Biochemist: The target is an MSP domain-containing protein from the nematode Bursaphelenchus, possibly just one domain of it, and the binder is a nanobody.

Target sequence: MPPKAPTQEKLVPLIDVSPKSQKVAAAGGSFQLQLTSIADKPAAIRIKTSNNEFYRVKPVYQVIKPKEKKTLDVVRIPGPASKDKIIVQSMETREDEEPQDPFKAGCLPIEIHIEITAA

Starting nanobody: EVQLVESGGGLVQPGGSLRLSCAASDYSLRNYFFGWYRQAPGKGREFVAAITPDGITKYADSVKGRFTISRDNSKNTVYLQMNSLRAEDTAVYYCAAVRPSGVPDAYWGQGTQVTVSS

Predicted structure:
């Protein structure tokens, strides 16, 4: 029986993030993203941006428990018009673990990309 | 409501200097992000410089080394020092202010004209 072709590692989402795209004035503004747990285990969350110079995100790390909803505050700093991404990384964790610690272990997190148009 | 007033524009020869000010009369701006933008006739609004509440500055490539943004929280004022002015710097200059949270859009001043001409 021939071996199956390698399949991509199963990527089972731990959270949902909304909205998937956001407009903001290039001169500045703020908006929120909503994170909703869709898993039965806690998820550690880390936020990255494609353009760190012009965004401030809070919190950068957090834990979301099953059935929880959390918010992410994003501020656009005055700058040139751009198309950017906010990258929401997630990993399974334990409730008593510090939210940054799972990301130190070298495993690849699940990523959700939120498109930002700063105009 | 934040109201911003720009001042310090005028007519200057190439190679000259001007200092623009952006002041708010009614509110502390300590926690605000500020930007300077400019608009020449018939063109879109162009980013010039920005400063964070922590004093970190950013500049458009066209002005780096010539312009300096700064803030004086005790005077509730943001400045743009413009040195080595060129004809292409001619524009209306606008100040923009953004709170860290709770406000969806920037507050804008009404602008101050800078004209660089022989």
């Amino acid at each position: 029986m021939p071996p199956k072709a390698p399949t991509q590692e199963k990527l089972v989402p731990l959270i949902d993030v909304s909205p998937k795209s956001q407009k903001v004035a290039a001169a500045g503004g703020s908006f929120q993203l909503q994170l909703t747990s869709i898993a039965d285990k806690p998820a550690a969350i880390r936020i990255k941006t494609s353009n760190n110079e012009f965004y401030r995100v809070k919190p950068v790390y957090q834990v979301i428990k099953p059935k929880e909803k959390k918010t992410l505050d994003v501020v656009r700093i005055p700058g040139p018009a751009s198309k950017d991404k906010i990258i929401v990384q997630s990993m399974e964790t334990r409730e008593d673990e510090e939210p940054q610690d799972p990301f130190k272990a070298g495993c690849l997190p699940i990523e959700i990309h939120i498109e930002i148009t700063a105009a | 409501e934040v109201q911003l007033v720009e001042s310090g524009g005028g007519l200057v020869q190439p190679g000259g200097s001007l200092r623009l000010s952006c002041a708010a009369s009614d509110y502390s701006l300590r926690n605000y992000f500020f930007g300077w933008y400019r608009q020449a006739p018939g063109k879109g609004r162009e980013f010039v410089a920005a400063i964070t509440p922590d004093g970190i500055t950013k500049y458009a490539d066209s002005v780096k080394g010539r312009f300096t943004i700064s803030r004086d929280n005790s005077k509730n004022t943001v400045y743009l020092q413009m040195n080595s002015l060129r004809a292409e710097d001619t524009a209306v200059y606008y100040c923009a202010a953004v709170r860290p949270s709770g406000v969806p859009d920037a507050y804008w001043g009404q602008g101050t004209q800078v004209t660089v001409s022989s």

Numbering each chain sequentially, with no antibody scheme, where is the site?

Structural biologist: It spans target residues Ala26 to Ser30 and Val75 to Pro80, plus Glu53, Phe54 and Arg56. The nanobody's Phe33, Phe47, Ala50 and Val98 gather around the target's Ile77 to Pro80, while its Tyr37, Ala106 and Trp108 meet target Ala27. All structures and outcomes here are computed predictions, not measurements.

Biochemist: Does the nanobody's Lys58 to Arg improve predicted binding, or is it a liability?

Structural biologist: Neither; it's about neutral. This CDR2 lysine rests against the target's Glu53 and Phe54. Arginine forms a salt bridge with Glu53 but gives up Phe54, perhaps an even trade. The starting design remains the incumbent, our best so far.

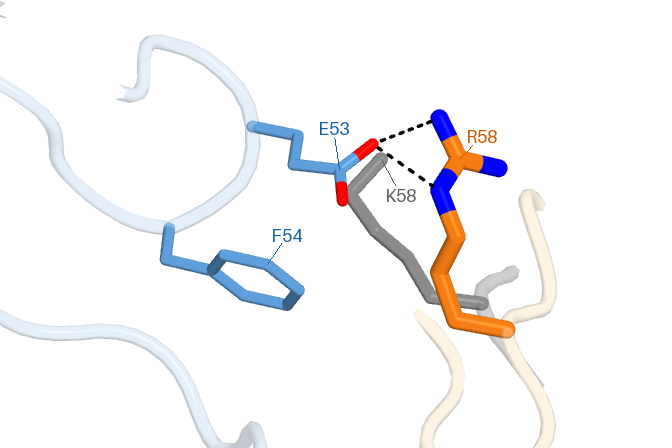
Lys58 to Arg beside target Glu53 and Phe54, with the old side chain gray, the new one orange and target residues blue. The close-ups each come from a single predicted structure, whose polar contacts are dashed; the text follows the consensus of the predictions, so the two can differ.

Biochemist: Do Gly35 to Trp, Val103 to Tyr and Ala106 to His together make the modelled binder less effective?

Structural biologist: Yes, far less, with no reliable docking predicted. Gly35 in CDR1 grazes target Pro78, while in CDR3 the backbones of Val103 and Ala106 hydrogen-bond to target Ser30 and Gly28. Three larger side chains may crowd this close approach, but I can't single one out.

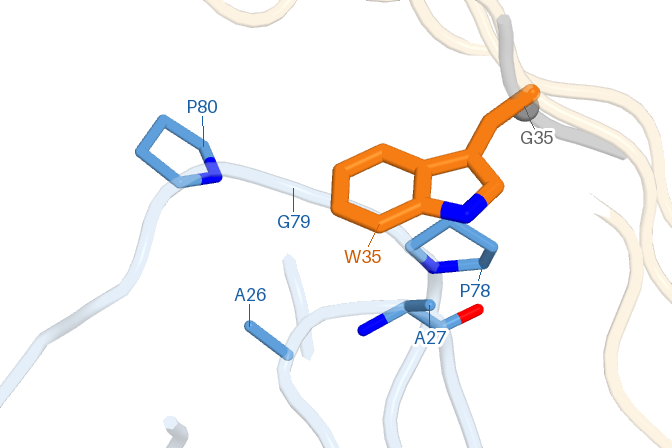
Gly35 to Trp, with target Ala26, Ala27 and Pro78 to Pro80.

Biochemist: Are Phe34 to Tyr, Gly102 to Asp and Pro104 to Met a gain-of-affinity combination?

Structural biologist: No, predicted affinity is essentially unchanged. Asp102 gains a backbone hydrogen bond to target Ser30, but position 34 still only brushes target Pro78, and position 104 target Gly28 to Ser30. None is carried forward.

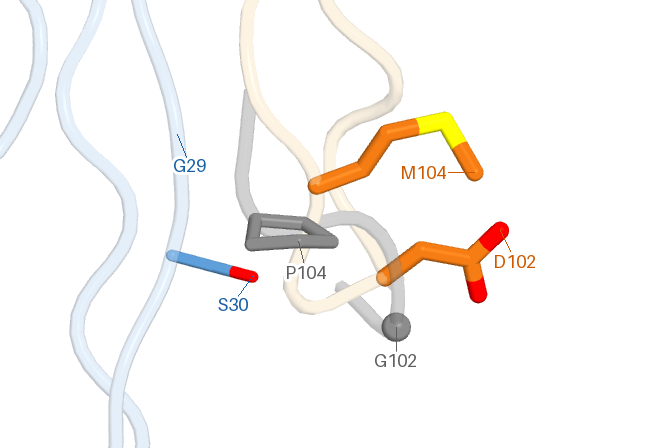
Pro104 to Met and Gly102 to Asp, near target Gly29 and Ser30.

Biochemist: Tell me what Pro100 to Leu does to computed affinity.

Structural biologist: It raises it. This CDR3 proline hardly reaches target Val75, whereas leucine packs against both Val75 and Arg56. Its longer nonpolar side chain probably suits the valine and the aliphatic part of the arginine. This design becomes the incumbent.

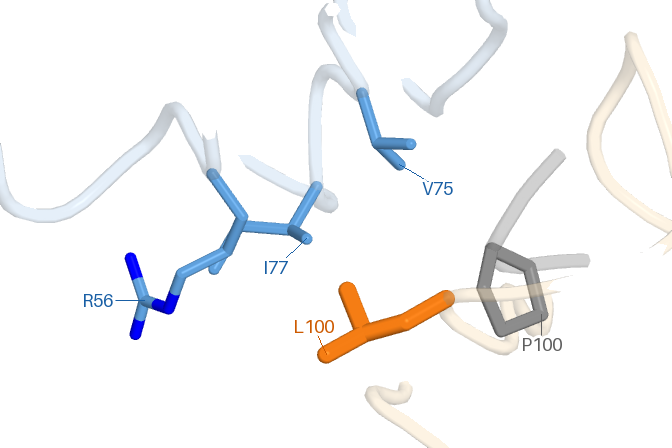
Pro100 to Leu, with target Arg56, Val75 and Ile77.

Biochemist: Would Ala106 to Pro disrupt binding?

Structural biologist: Yes, predicted binding weakens. Alanine lies against target Ala27 and Gly28; proline shifts to Ala25 and Ala27. The nanobody also loses Val98's contact with Pro78, Leu100's with Arg56, and a backbone hydrogen bond that now links Pro104 to Ser30. The rigid ring may displace the loop, and Ala106 stays.

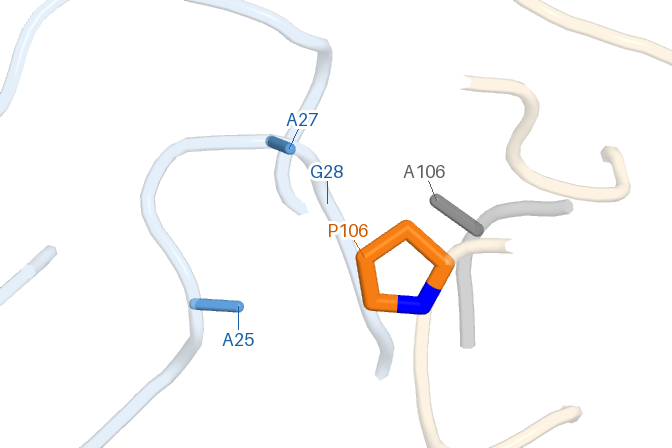
Ala106 to Pro, with target Ala25, Ala27 and Gly28.

Biochemist: In which direction do Arg99 to Lys, Leu100 to Tyr and Asp105 to Tyr push binding?

Structural biologist: Downward, in the prediction. Positions 99 and 105 stay marginal, and Tyr100 keeps target Arg56 but loses Val75. The backbone bond to target Ser30 moves from Pro104 to Val103, and Phe47 picks up target Pro78. Losing Val75 could matter, though these substitutions can't be separated.

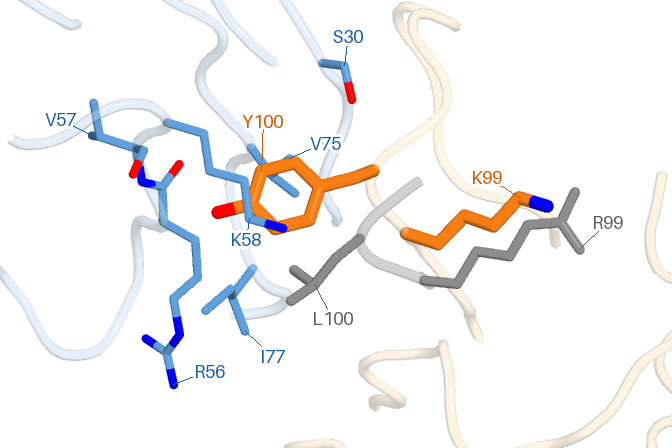
Leu100 to Tyr and Arg99 to Lys, with target residues including Arg56, Val75 and Ile77.

Biochemist: Does the nanobody's Lys58 to Phe help, or is it a liability?

Structural biologist: It's a severe predicted liability, leaving no dependable pose. In the incumbent, lysine touches target Phe54 and forms a salt bridge with Glu53, which phenylalanine cannot do. Since arginine is tolerated, I infer that a flexible, positive side chain suits this spot.

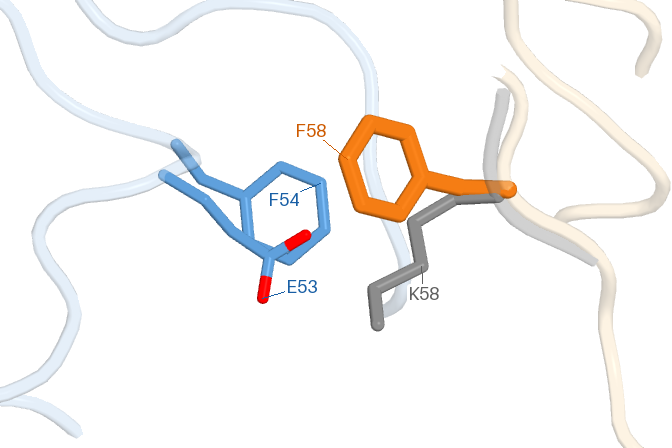
Lys58 to Phe, laid onto the incumbent's pose, with target Glu53 and Phe54.

Biochemist: Does Val103 to Asn render the binder less effective?

Structural biologist: Yes, much less in the model, which cannot place it confidently. The incumbent's valine only skims target Ser30, so contacts don't explain this. Its branched side chain may help shape CDR3.

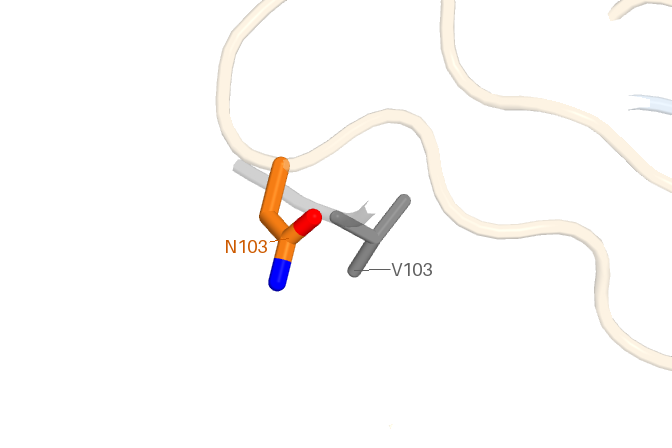
Val103 to Asn, with no target residue near enough to draw.

Biochemist: Is Pro104 to Leu a gain-of-affinity substitution?

Structural biologist: No, it sharply reduces predicted affinity. Proline's backbone hydrogen-bonds to that of target Ser30; leucine loses the bond and only grazes Gly29 and Ser30. It seems to give up that anchor without adding useful packing.

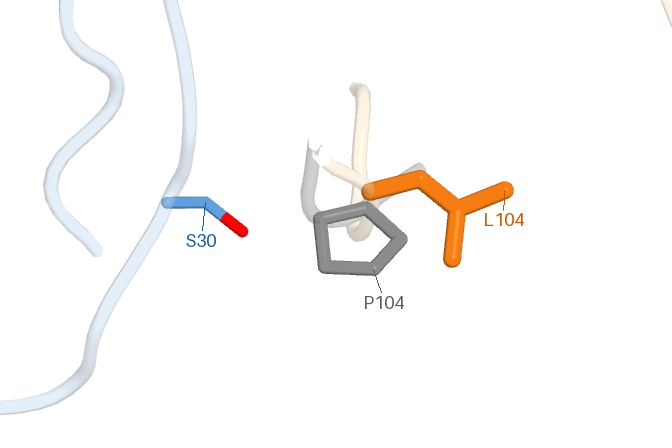
Pro104 to Leu, beside target Ser30.

Biochemist: Tell me what Phe33 to Tyr, Val98 to Ala and Val103 to Phe do to affinity.

Structural biologist: They lower it greatly in the prediction, and no convincing complex forms. Phe33 in CDR1 covers target Ile77 and Pro78, and Val98 contacts target Gly28 and Pro78. Adding a hydroxyl and trimming the valine could spoil that nonpolar fit, but the substitution at 103 might suffice alone.

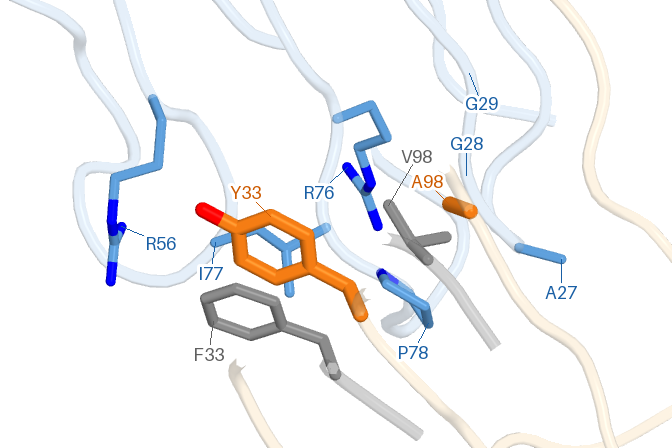
Val98 to Ala and Phe33 to Tyr, with target residues including Gly28, Ile77 and Pro78.

Biochemist: Would Val103 to Ile disrupt binding?

Structural biologist: Yes, modelled binding is weaker, though less drastically than with asparagine. Valine's faint touch on target Ser30 disappears, which explains little. Isoleucine is also nonpolar and branched, so the loop may be sensitive to size too.

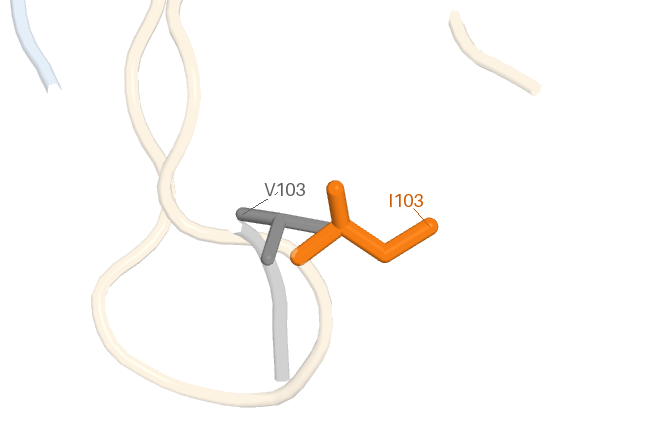
Val103 to Ile, with no target residue within drawing range.

Biochemist: In which direction does Leu29 to Phe push binding?

Structural biologist: Upward, by the prediction. Neither side chain at this CDR1 position makes steady contact with the target. Yet Pro104 now packs against target Ser30 and Val75, while losing its backbone bond to Ser30. I suspect an indirect effect on how the loops sit. The incumbent now carries Phe29 and Leu100.

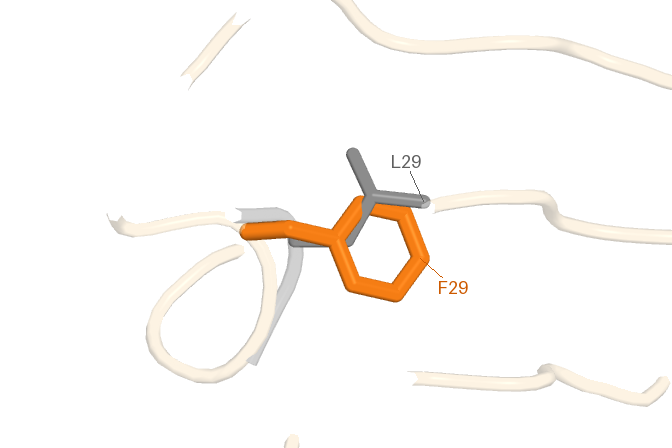
Leu29 to Phe, with no target residue close enough to show.

Biochemist: Do Phe33 to Val, Val98 to Asn and Asp105 to Trp improve binding, or are they a liability?

Structural biologist: They're a major predicted liability, with no trustworthy pose. Phe33 and Val98 both press on target Pro78, so shrinking one and making the other polar plausibly undoes that packing. Tryptophan also adds bulk where Asp105 skirts target Gly29 and Ser30. Their separate effects are unknown.

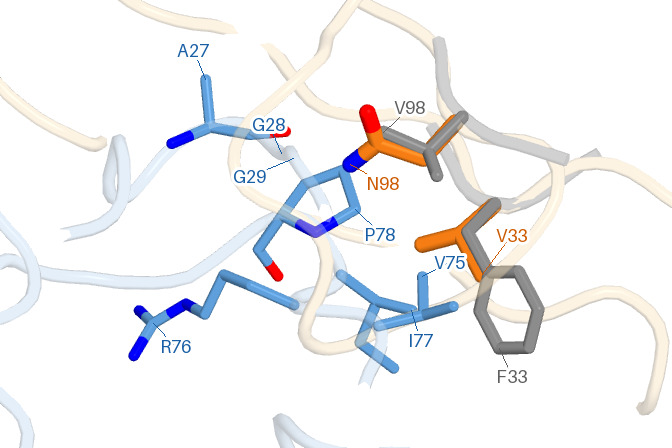
Phe33 to Val and Val98 to Asn, laid onto the incumbent's pose, with target residues including Gly28, Ile77 and Pro78.

Biochemist: Do Phe33 to Leu, Gly35 to Tyr and Leu100 to Tyr make the binder less effective?

Structural biologist: Yes, far less; the model finds no secure placement. The design removes the ring lying on target Ile77 and Pro78, adds bulk beside Pro78, and replaces the leucine on target Arg56 and Val75. Any of these could be responsible.

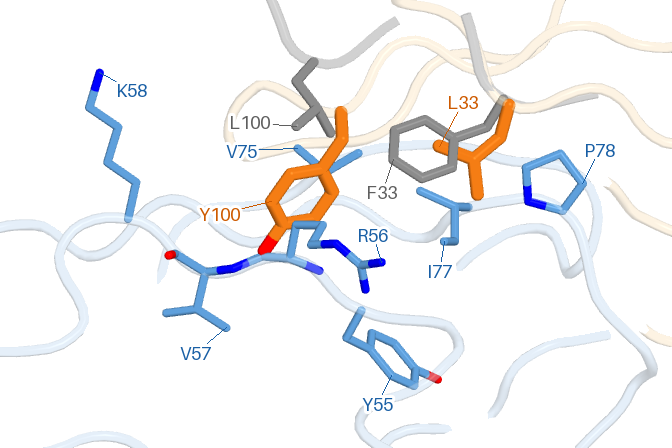
Leu100 to Tyr and Phe33 to Leu, laid onto the incumbent's pose, with target residues including Arg56, Val75, Ile77 and Pro78.

Biochemist: Are Pro104 to Ile, Asp105 to Gly and Ala106 to Pro a gain-of-affinity combination?

Structural biologist: Yes, predicted affinity improves. The incumbent's Pro104 packs on target Ser30 and Val75 and has a backbone bond to Gly29; isoleucine drops the bond but packs against all three. Gly105 only brushes Gly29, Pro106 keeps target Ala27 and Gly28, and framework Tyr37 gains a hydrogen bond to target Ala26's backbone.

Pro106 alone scores worse in an earlier design, so context seems to matter. Perhaps glycine's flexibility accommodates it, though no substitution can take sole credit. All three join the incumbent.

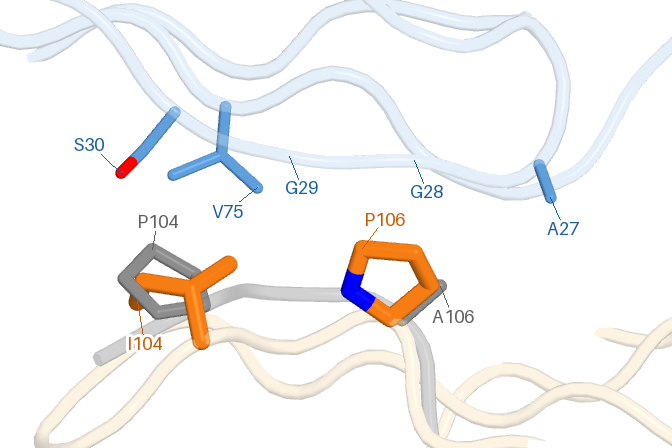
Pro104 to Ile and Ala106 to Pro, with target Ala27 to Ser30 and Val75.

Biochemist: Tell me what Gly35 to Phe, Arg99 to Trp and Leu100 to Tyr do to affinity.

Structural biologist: Predicted affinity falls steeply, and the pose becomes uncertain. Aromatic rings replace a glycine beside target Pro78, an arginine skimming target Val75, and the leucine on target Arg56 and Val75. Crowding is plausible, though I can't say where.

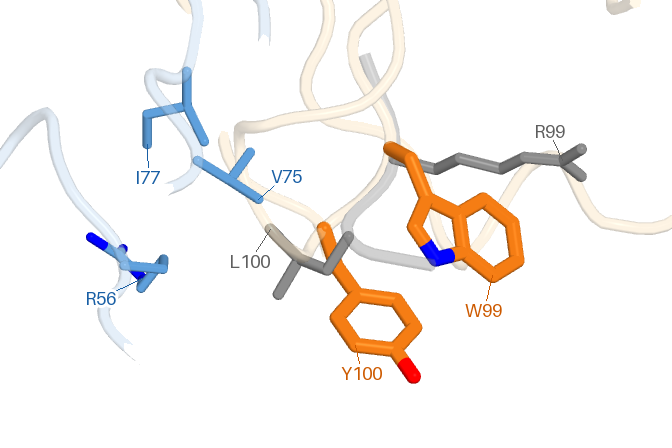
Leu100 to Tyr and Arg99 to Trp, laid onto the incumbent's pose, with target Arg56, Val75 and Ile77.

Biochemist: Would Phe33 to Arg disrupt binding?

Structural biologist: Yes, severely in the prediction, which yields no credible docking. Phenylalanine offers a flat, nonpolar face to target Ile77 and Pro78. Arginine would bring charge to that patch, near the target's own Arg56. With the other replacements here, this suggests that the plain aromatic ring matters.

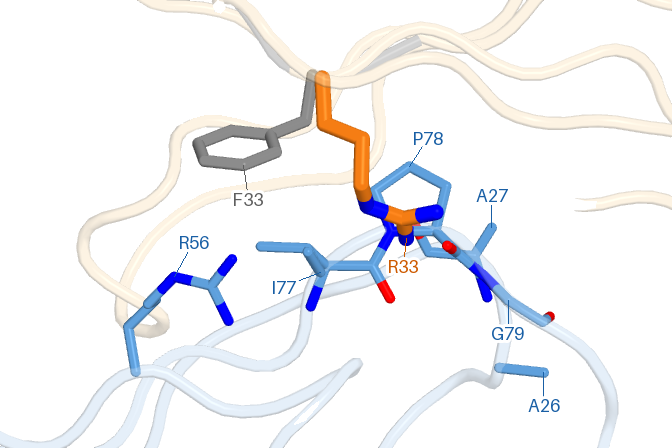
Phe33 to Arg, laid onto the incumbent's pose, with target residues including Arg56, Ile77 and Pro78.

Biochemist: Which design is best overall?

Structural biologist: The one carrying Phe29, Leu100, Ile104, Gly105 and Pro106. Its predicted binding is far better than the starting design's, and its modelled interface is confident.

Final sequence: EVQLVESGGGLVQPGGSLRLSCAASDYSFRNYFFGWYRQAPGKGREFVAAITPDGITKYADSVKGRFTISRDNSKNTVYLQMNSLRAEDTAVYYCAAVRLSGVIGPYWGQGTQVTVSS

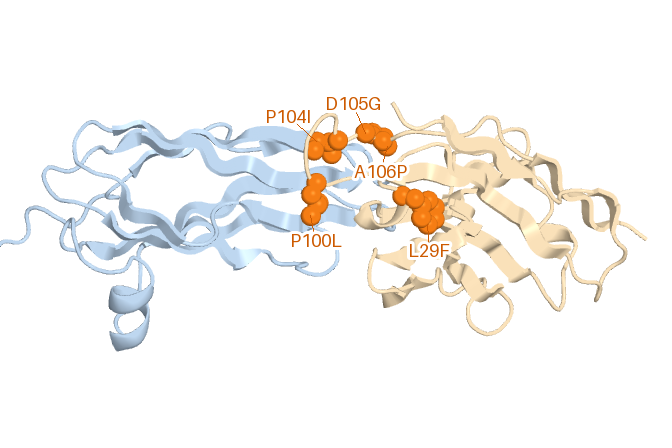
The final complex, with the target pale blue, the nanobody pale orange and the side chains that differ from the start as orange spheres.

Biochemist: So what does this target want from a binder?

Structural biologist: The predictions favor close, mostly nonpolar packing. The nanobody's Phe33, Phe47, Ala50 and Val98 cover target Ile77 to Pro80, while its Tyr37 hydrogen-bonds to the backbone at target Ala26 and Gly79. Aliphatic Leu100 and Ile104 reach target Val75, and Pro106 and Trp108 lie on target Ala27. They also favor lysine or arginine at binder position 58, near target Glu53 and Phe54, and, apparently indirectly, Phe29 and Val103.

They argue against replacing Phe33 or Val103, against phenylalanine at 58, and against introducing Leu104 or Pro106 alone. Aromatics at 35 or 100 and replacements of Val98 also fare poorly, though only in combinations. Positions 104 to 106 are best treated as a unit.